Substitutions in a minibinder against an Actinomycetes glutaredoxin

Target, glutaredoxin from Actinomycetes (possibly one domain of it): MAGEADEVRVYWRPGCPFCYALRLGLRLRRLPLPLRETNIWEDASAAGRVREITGGDETVPTVVVGSTTMVNPRPGAVVAAARSAC

Starting minibinder: MSKKEKKEKIKKKFKKFIKKLAKKPEKPEEAFKDKELKQLATEVAVDIFRYAEDEDDFDLLEEVLEELEKEFGPEEGMYIFGMLMMYAEENL

In silico complex, binder last:
Amino acid sequence: MAGEADEVRVYWRPGCPFCYALRLGLRLRRLPLPLRETNIWEDASAAGRVREITGGDETVPTVVVGSTTMVNPRPGAVVAAARSAC
Amino acid sequence: MSKKEKKEKIKKKFKKFIKKLAKKPEKPEEAFKDKELKQLATEVAVDIFRYAEDEDDFDLLEEVLEELEKEFGPEEGMYIFGMLMMYAEENL
Repeated sequence: MAGEADEVRVYWRPGCPFCYALRLGLRLRRLPLPLRETNIWEDASAAGRVREITGGDETVPTVVVGSTTMVNPRPGAVVAAARSAC
Repeated sequence: MSKKEKKEKIKKKFKKFIKKLAKKPEKPEEAFKDKELKQLATEVAVDIFRYAEDEDDFDLLEEVLEELEKEFGPEEGMYIFGMLMMYAEENL
């Protein structure tokens, strides 16, 4: 398994209010890792990765930090995961 | 206008938005079909986002979320907060 994380990856889609709450919440925080946002409606392989994480659906927002995955997390949980993995 | 005066003006507009939304019997998705309510939501959302960005002041976002959670509960409050942020991003 990979060691330290290189990024905070946020899978999102247009029209998802929880996605915007998380994305903008994270943009206004000082993350110790680069924030990468992936619109799963524009990237079928990313949608597939979300289905693998969630066990079959495309529930977003879904966050990956190294080996840690989080479905619909609050910004604080994402910051904590990023600090642990950097 | 001072940082404090900007913040208070935004909070007054936000409280007006909350009161109008709370009077709607339908869910937020349906309530925002009211053109005037959606316009107010969008205006206050843009104000909040620009203030937070310009002043590097995360406290306003937390205060707004807390007020939404107090009025509408934790899940619906977060959902409404997300709607506001979506409208802000669409209008920046």

All structures and binding changes described here are a model's predictions, and none was observed in an experiment.

Mutant 1. E89Q changed the binder's Glu89, in helix 5, which lay against the target's Tyr20 and formed salt bridges with its Arg23 and Arg27. With the template (the best design so far, here the starting one) as the baseline, the substitution lowered predicted affinity. The mutant could not be placed reliably on the target, so its contacts were unknown. Glutamine is about the size of glutamate and can still hydrogen bond, which suggested that the negative charge was what mattered beside those arginines.

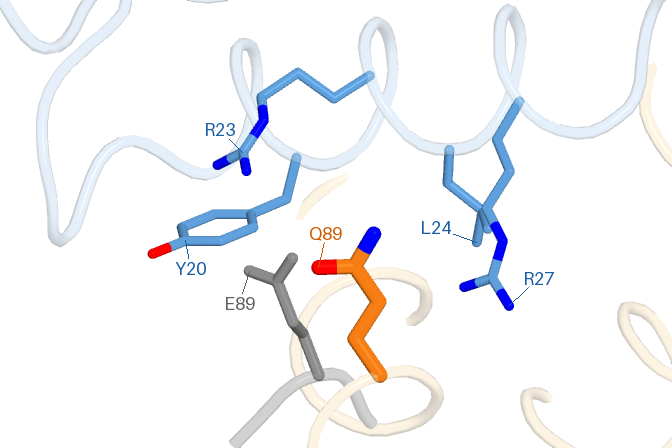
E89Q with target Tyr20, Arg23, Leu24 and Arg27, showing the old side chain in gray, the new one in orange and the target's residues in blue. These views use one predicted model apiece and draw its polar contacts as dashes; a bond that most other predictions lack is treated as absent in the text.

Mutant 2. M83A shortened the binder's Met83, a helix 5 residue that rested on the target's Pro17. In this variant, the binder's predicted hold on the target was about the same, and the template was kept. Ala83 still reached Pro17, and the binder's Met86 now touched that proline too, while binder Leu61 lost target Leu28 and binder Phe81 lost target Ala21. A methyl group was apparently enough here, perhaps because Met86 covered for the missing bulk.

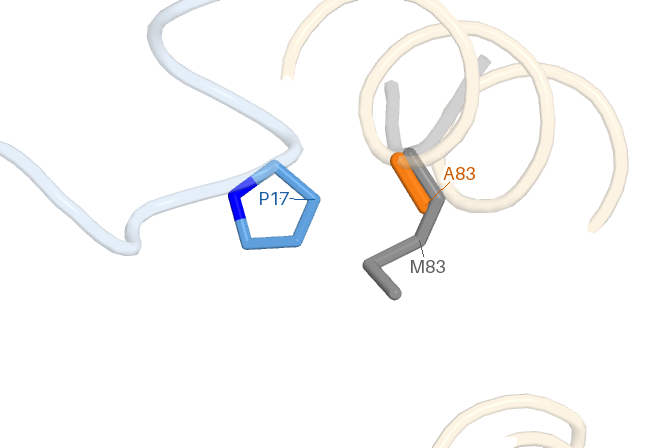
M83A next to the target's Pro17.

Mutant 3. M86A cut back the binder's Met86, also in helix 5, which spanned the target's loop residue Gly15 and the ring of its Tyr20. The M86A form was predicted to grip the target less tightly and was dropped. No dependable model of the complex emerged. Glycine has no side chain, so a partner must reach in to touch it, and alanine was probably too short to cover both that backbone and the tyrosine.

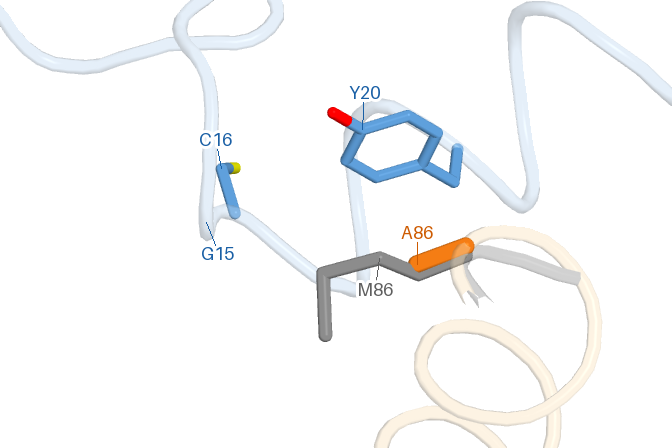
M86A laid onto the template's pose, with target Gly15, Cys16 and Tyr20.

Mutant 4. M86D put an acid in place of the same methionine, the binder's contact with target Gly15 and Tyr20. The prediction was that introducing it would weaken binding. Again, the binder's position on the target was uncertain. Aspartate is short and costly to strip of water, so it was likely a poor substitute for a long, nonpolar chain on this uncharged patch.

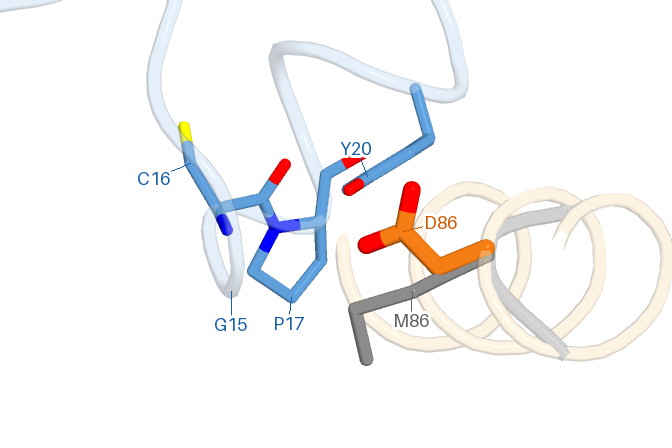
M86D laid onto the template's pose, with target Gly15, Cys16, Pro17 and Tyr20.

Mutant 5. M86F set an aromatic ring where the binder's Met86 had met target Gly15 and Tyr20. Taken on its own, the substitution appeared to disfavor binding in the model, and it gave no trustworthy bound arrangement. Phenylalanine is both large and hydrophobic, so those properties alone were evidently not enough. The site may have needed methionine's slim, flexible chain, which can bend to follow a surface as a rigid ring cannot.

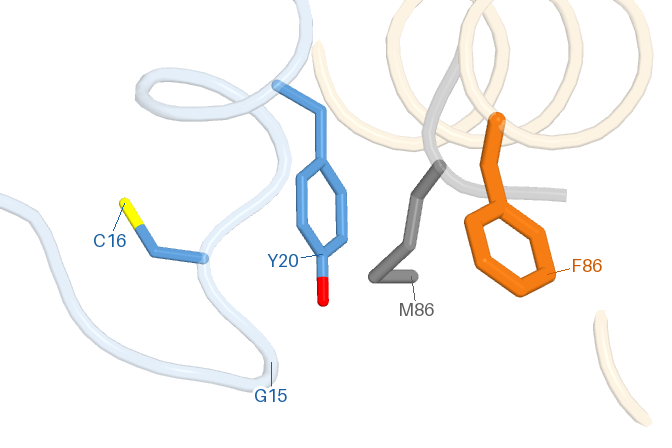
M86F beside the target's Gly15, Cys16 and Tyr20.

Mutant 6. E89K reversed the charge of the binder's Glu89, the partner of target Arg23 and Arg27 and a neighbor of Tyr20. Compared with the template, its predicted binding was judged worse. The model did not settle on a way to dock it. Lysine would be expected to repel the arginines, but since neutral glutamine had also fared worse, the simplest explanation for both was the loss of the acid.

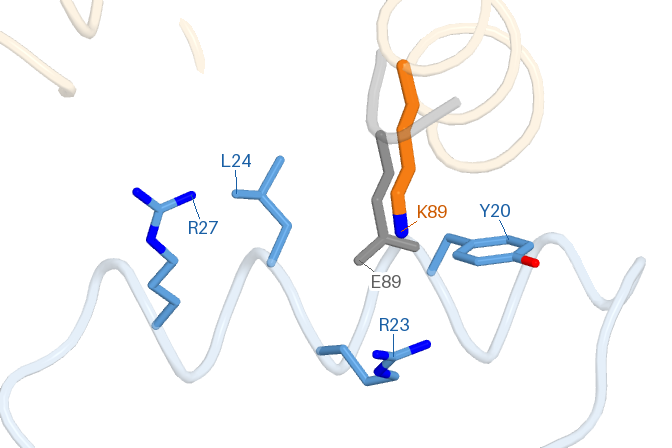
E89K with the target's Tyr20, Arg23, Leu24 and Arg27.

Mutant 7. M86Y replaced the binder's Met86, over target Gly15 and Tyr20, with a ring bearing a hydroxyl. Relative to the template, it lowered computed affinity and left the binding geometry unresolved. Small, acidic and aromatic replacements had now all fallen short, consistent with a site that suited methionine's particular mix of reach, flexibility and nonpolar character. The starting design remained the template.

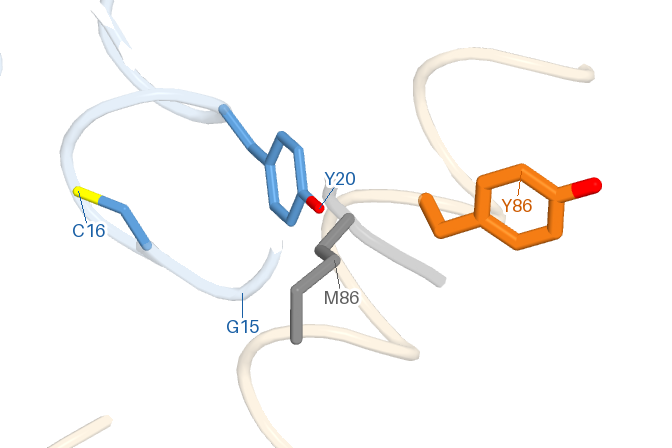
M86Y near the target's Gly15, Cys16 and Tyr20.

Mutant 8. F58V shrank the binder's Phe58, in helix 4, which leaned on the target's helical Leu28 and the loop residue Arg29 that follows it. In this variant, the predicted hold on the target was much stronger, and it became the template. Val58 kept the Leu28 contact but no longer touched Arg29. The ring may have crowded the spot where the target's helix ends, whereas a compact hydrophobic side chain could meet the leucine and leave room around the arginine.

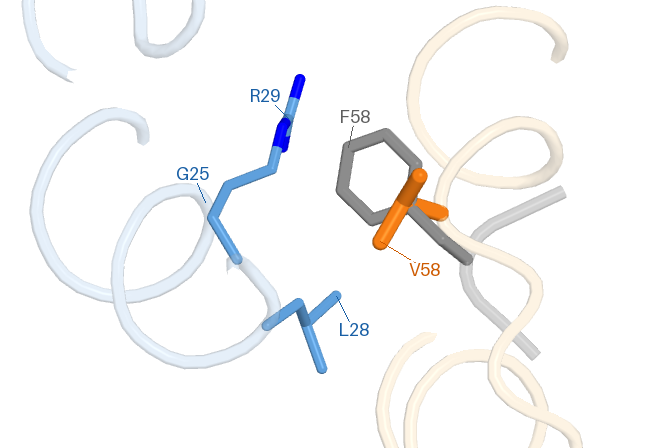
F58V with the target's Gly25, Leu28 and Arg29.

Mutant 9. L65V trimmed the binder's Leu65, a helix 4 residue that only grazed the target's loop residue Arg74. The L65V form was predicted to grip the target more tightly, so it was carried forward along with F58V. Val65 made the same marginal contact, and the interface offered no explanation for the gain. A shift in how the binder's own helices fitted together was possible, but that was only a guess.

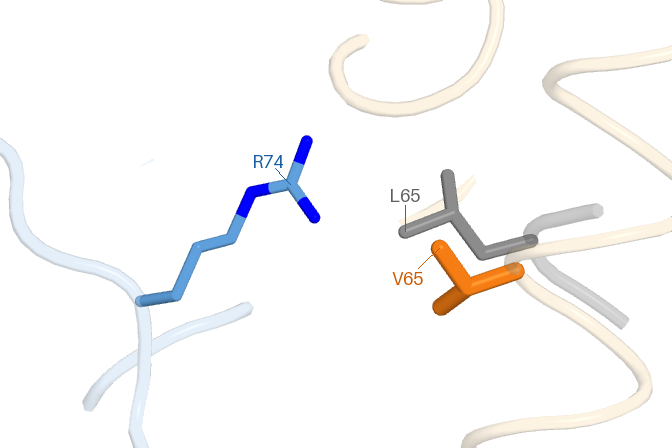
L65V and the target's Arg74.

Mutant 10. F81Y added a hydroxyl to the binder's Phe81, in helix 5, whose ring sat on the target's Ala21. With this substitution introduced, binding was expected to stay about the same, and the template did not change. Tyr81 touched Ala21 just as its predecessor had. The shared ring presumably did the work, with the hydroxyl tolerated but finding no new partner on the target.

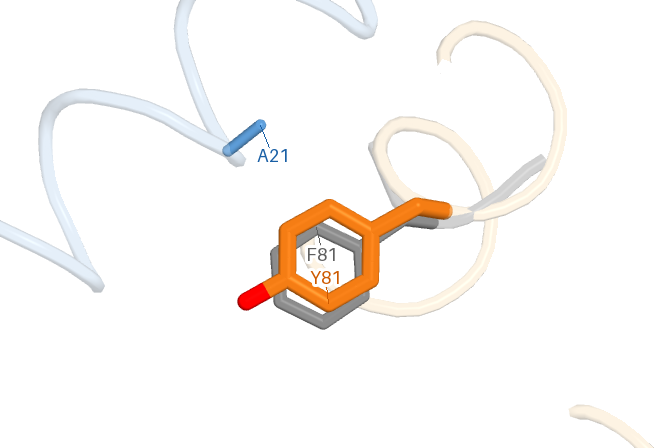
F81Y against the target's Ala21.

Mutant 11. G82K introduced a long, charged side chain at the binder's Gly82, where helix 5 brushed past target Pro17, Tyr20 and Ala21. Taken alone, it appeared to disfavor predicted binding strongly, and it was discarded. No credible pose was obtained. Glycine's light contacts probably meant that the helices approached closely here, leaving no space for lysine, and its positive charge may have added to the cost. A residue that makes little contact can still matter by being small.

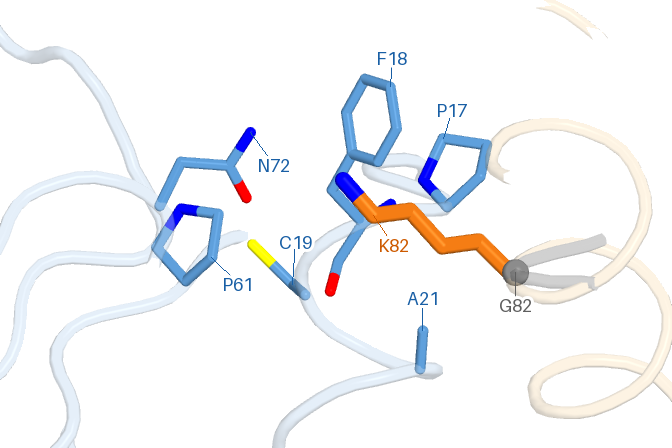
G82K laid onto the template's pose, with target residues including Pro17, Phe18, Cys19 and Ala21.

Mutant 12. D56E lengthened the binder's loop residue Asp56, which formed a salt bridge with Arg30 in a target loop. Set against the template, its modelled binding was judged equivalent, and aspartate stayed. Glu56 kept the charge but had no persistent contact with the target. Losing the bridge at no evident cost suggested that it contributed little, as is common for ion pairs between loops exposed to water.

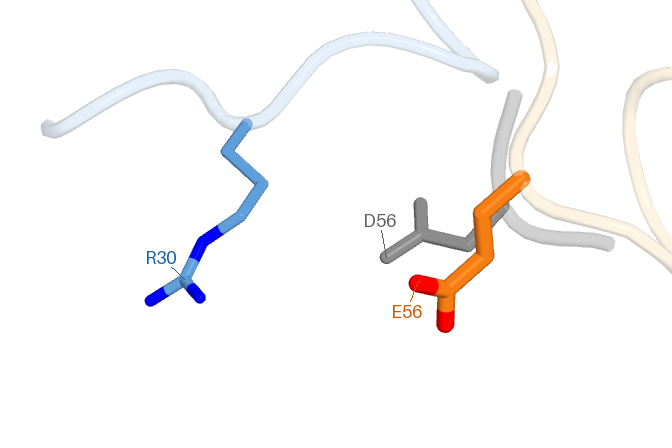
D56E near the target's Arg30.

Mutant 13. E69W swapped the binder's Glu69, the helix 4 residue that paired with target Arg74, for tryptophan. Against the template baseline, it sharply lowered predicted affinity, and the complex could not be modelled with confidence. Tryptophan can stack on arginine, but that evidently did not make up for the salt bridge here. Because the substitution removed a charge and added bulk at once, either could have been responsible.

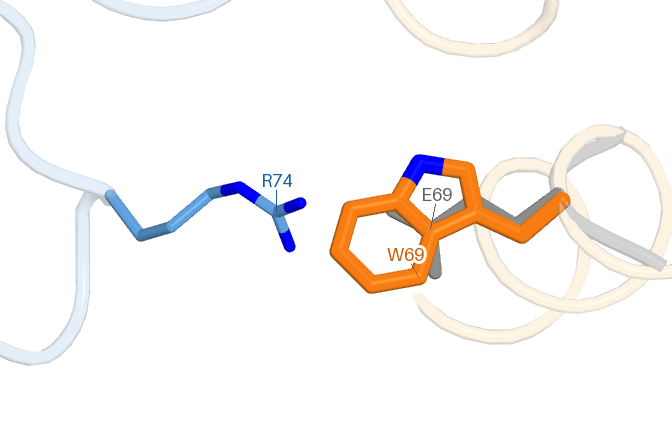
E69W laid onto the template's pose, with the target's Arg74.

Mutant 14. F49I exchanged the binder's Phe49, in helix 3, which in this template contacted target Leu24 and Leu28, for a branched aliphatic residue. The variant's computed hold on the target was essentially unchanged, so it was not adopted. Ile49 touched the same leucines, and the binder's Ala52 picked up a contact with Leu28. This patch seemed to need hydrophobic cover without requiring an aromatic ring.

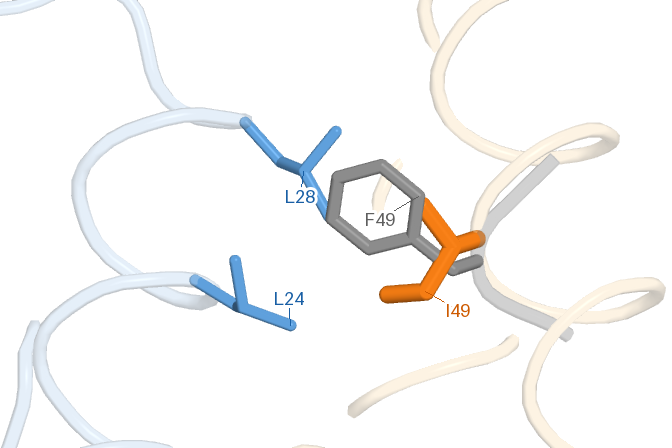
F49I with the target's Leu24 and Leu28.

Mutant 15. V58F returned phenylalanine to the binder's position 58, where valine touched target Leu28, this time with L65V present. This form was predicted to grip the target far less tightly, and valine was retained. Phe58 again contacted Leu28 and Arg29, while a salt bridge from the binder's Glu62 to Arg29 disappeared. That agreed with mutant 8 and suggested that the ring kept the arginine from a better partner.

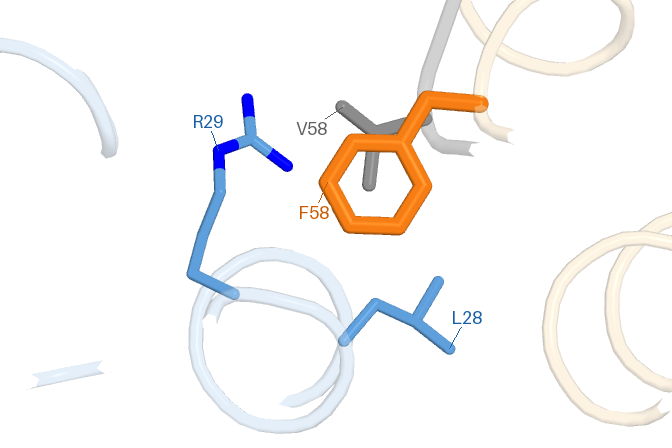
V58F beside the target's Leu28 and Arg29.

Mutant 16. E75F replaced the binder's Glu75, in helix 5, which made only glancing contact with the target's Phe18. Introducing it was predicted to improve binding, and it joined the template. Phe75 also hardly reached Phe18, so the contacts did not account for the result. A nonpolar residue might have suited that neighborhood better than a charge, but there was no sign of ring stacking.

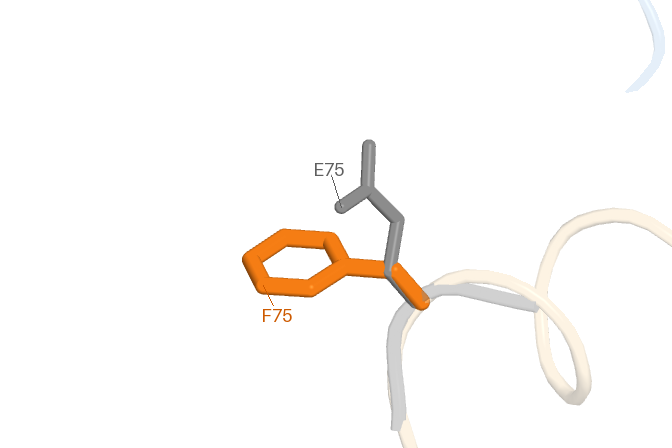
E75F, with no target residue close enough to be drawn.

The best design overall combined F58V, L65V and E75F. Its predicted binding was far better than that of the starting design, and its interface was modelled with confidence.

Final minibinder: MSKKEKKEKIKKKFKKFIKKLAKKPEKPEEAFKDKELKQLATEVAVDIFRYAEDEDDVDLLEEVVEELEKEFGPFEGMYIFGMLMMYAEENL

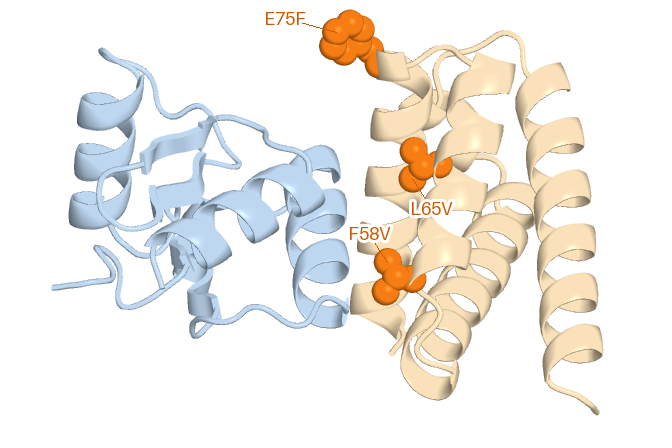
The whole final complex, with the target in pale blue, the binder in pale orange and the side chains that differ from the start as orange spheres.

For this target, the predictions favored a hydrophobic face flanked by acids that met its arginines. On the binder's helix 5, that meant a flexible methionine at 86 across target Gly15 and Tyr20, glycine at 82, and glutamate at 89 for Arg23 and Arg27. Binder Met78, Tyr79 and Met85 supplied further packing along the target's Pro17 to Leu24 stretch, though none was varied. On helix 4, the model preferred glutamate at 69 for target Arg74 and a compact valine at 58 against Leu28. In the final complex, that valine also touched Arg29 while leaving it paired with binder Glu62.

Binder positions 49 (phenylalanine or isoleucine), 81 (phenylalanine or tyrosine), 83 (methionine or alanine) and 56 (either acid) were more forgiving. Val65 and Phe75 were favored for reasons that their contacts did not reveal. The predictions argued against a ring at 58, lysine at 82, tryptophan at 69, removing or reversing the charge at 89, and trading Met86 for a short, acidic or aromatic residue.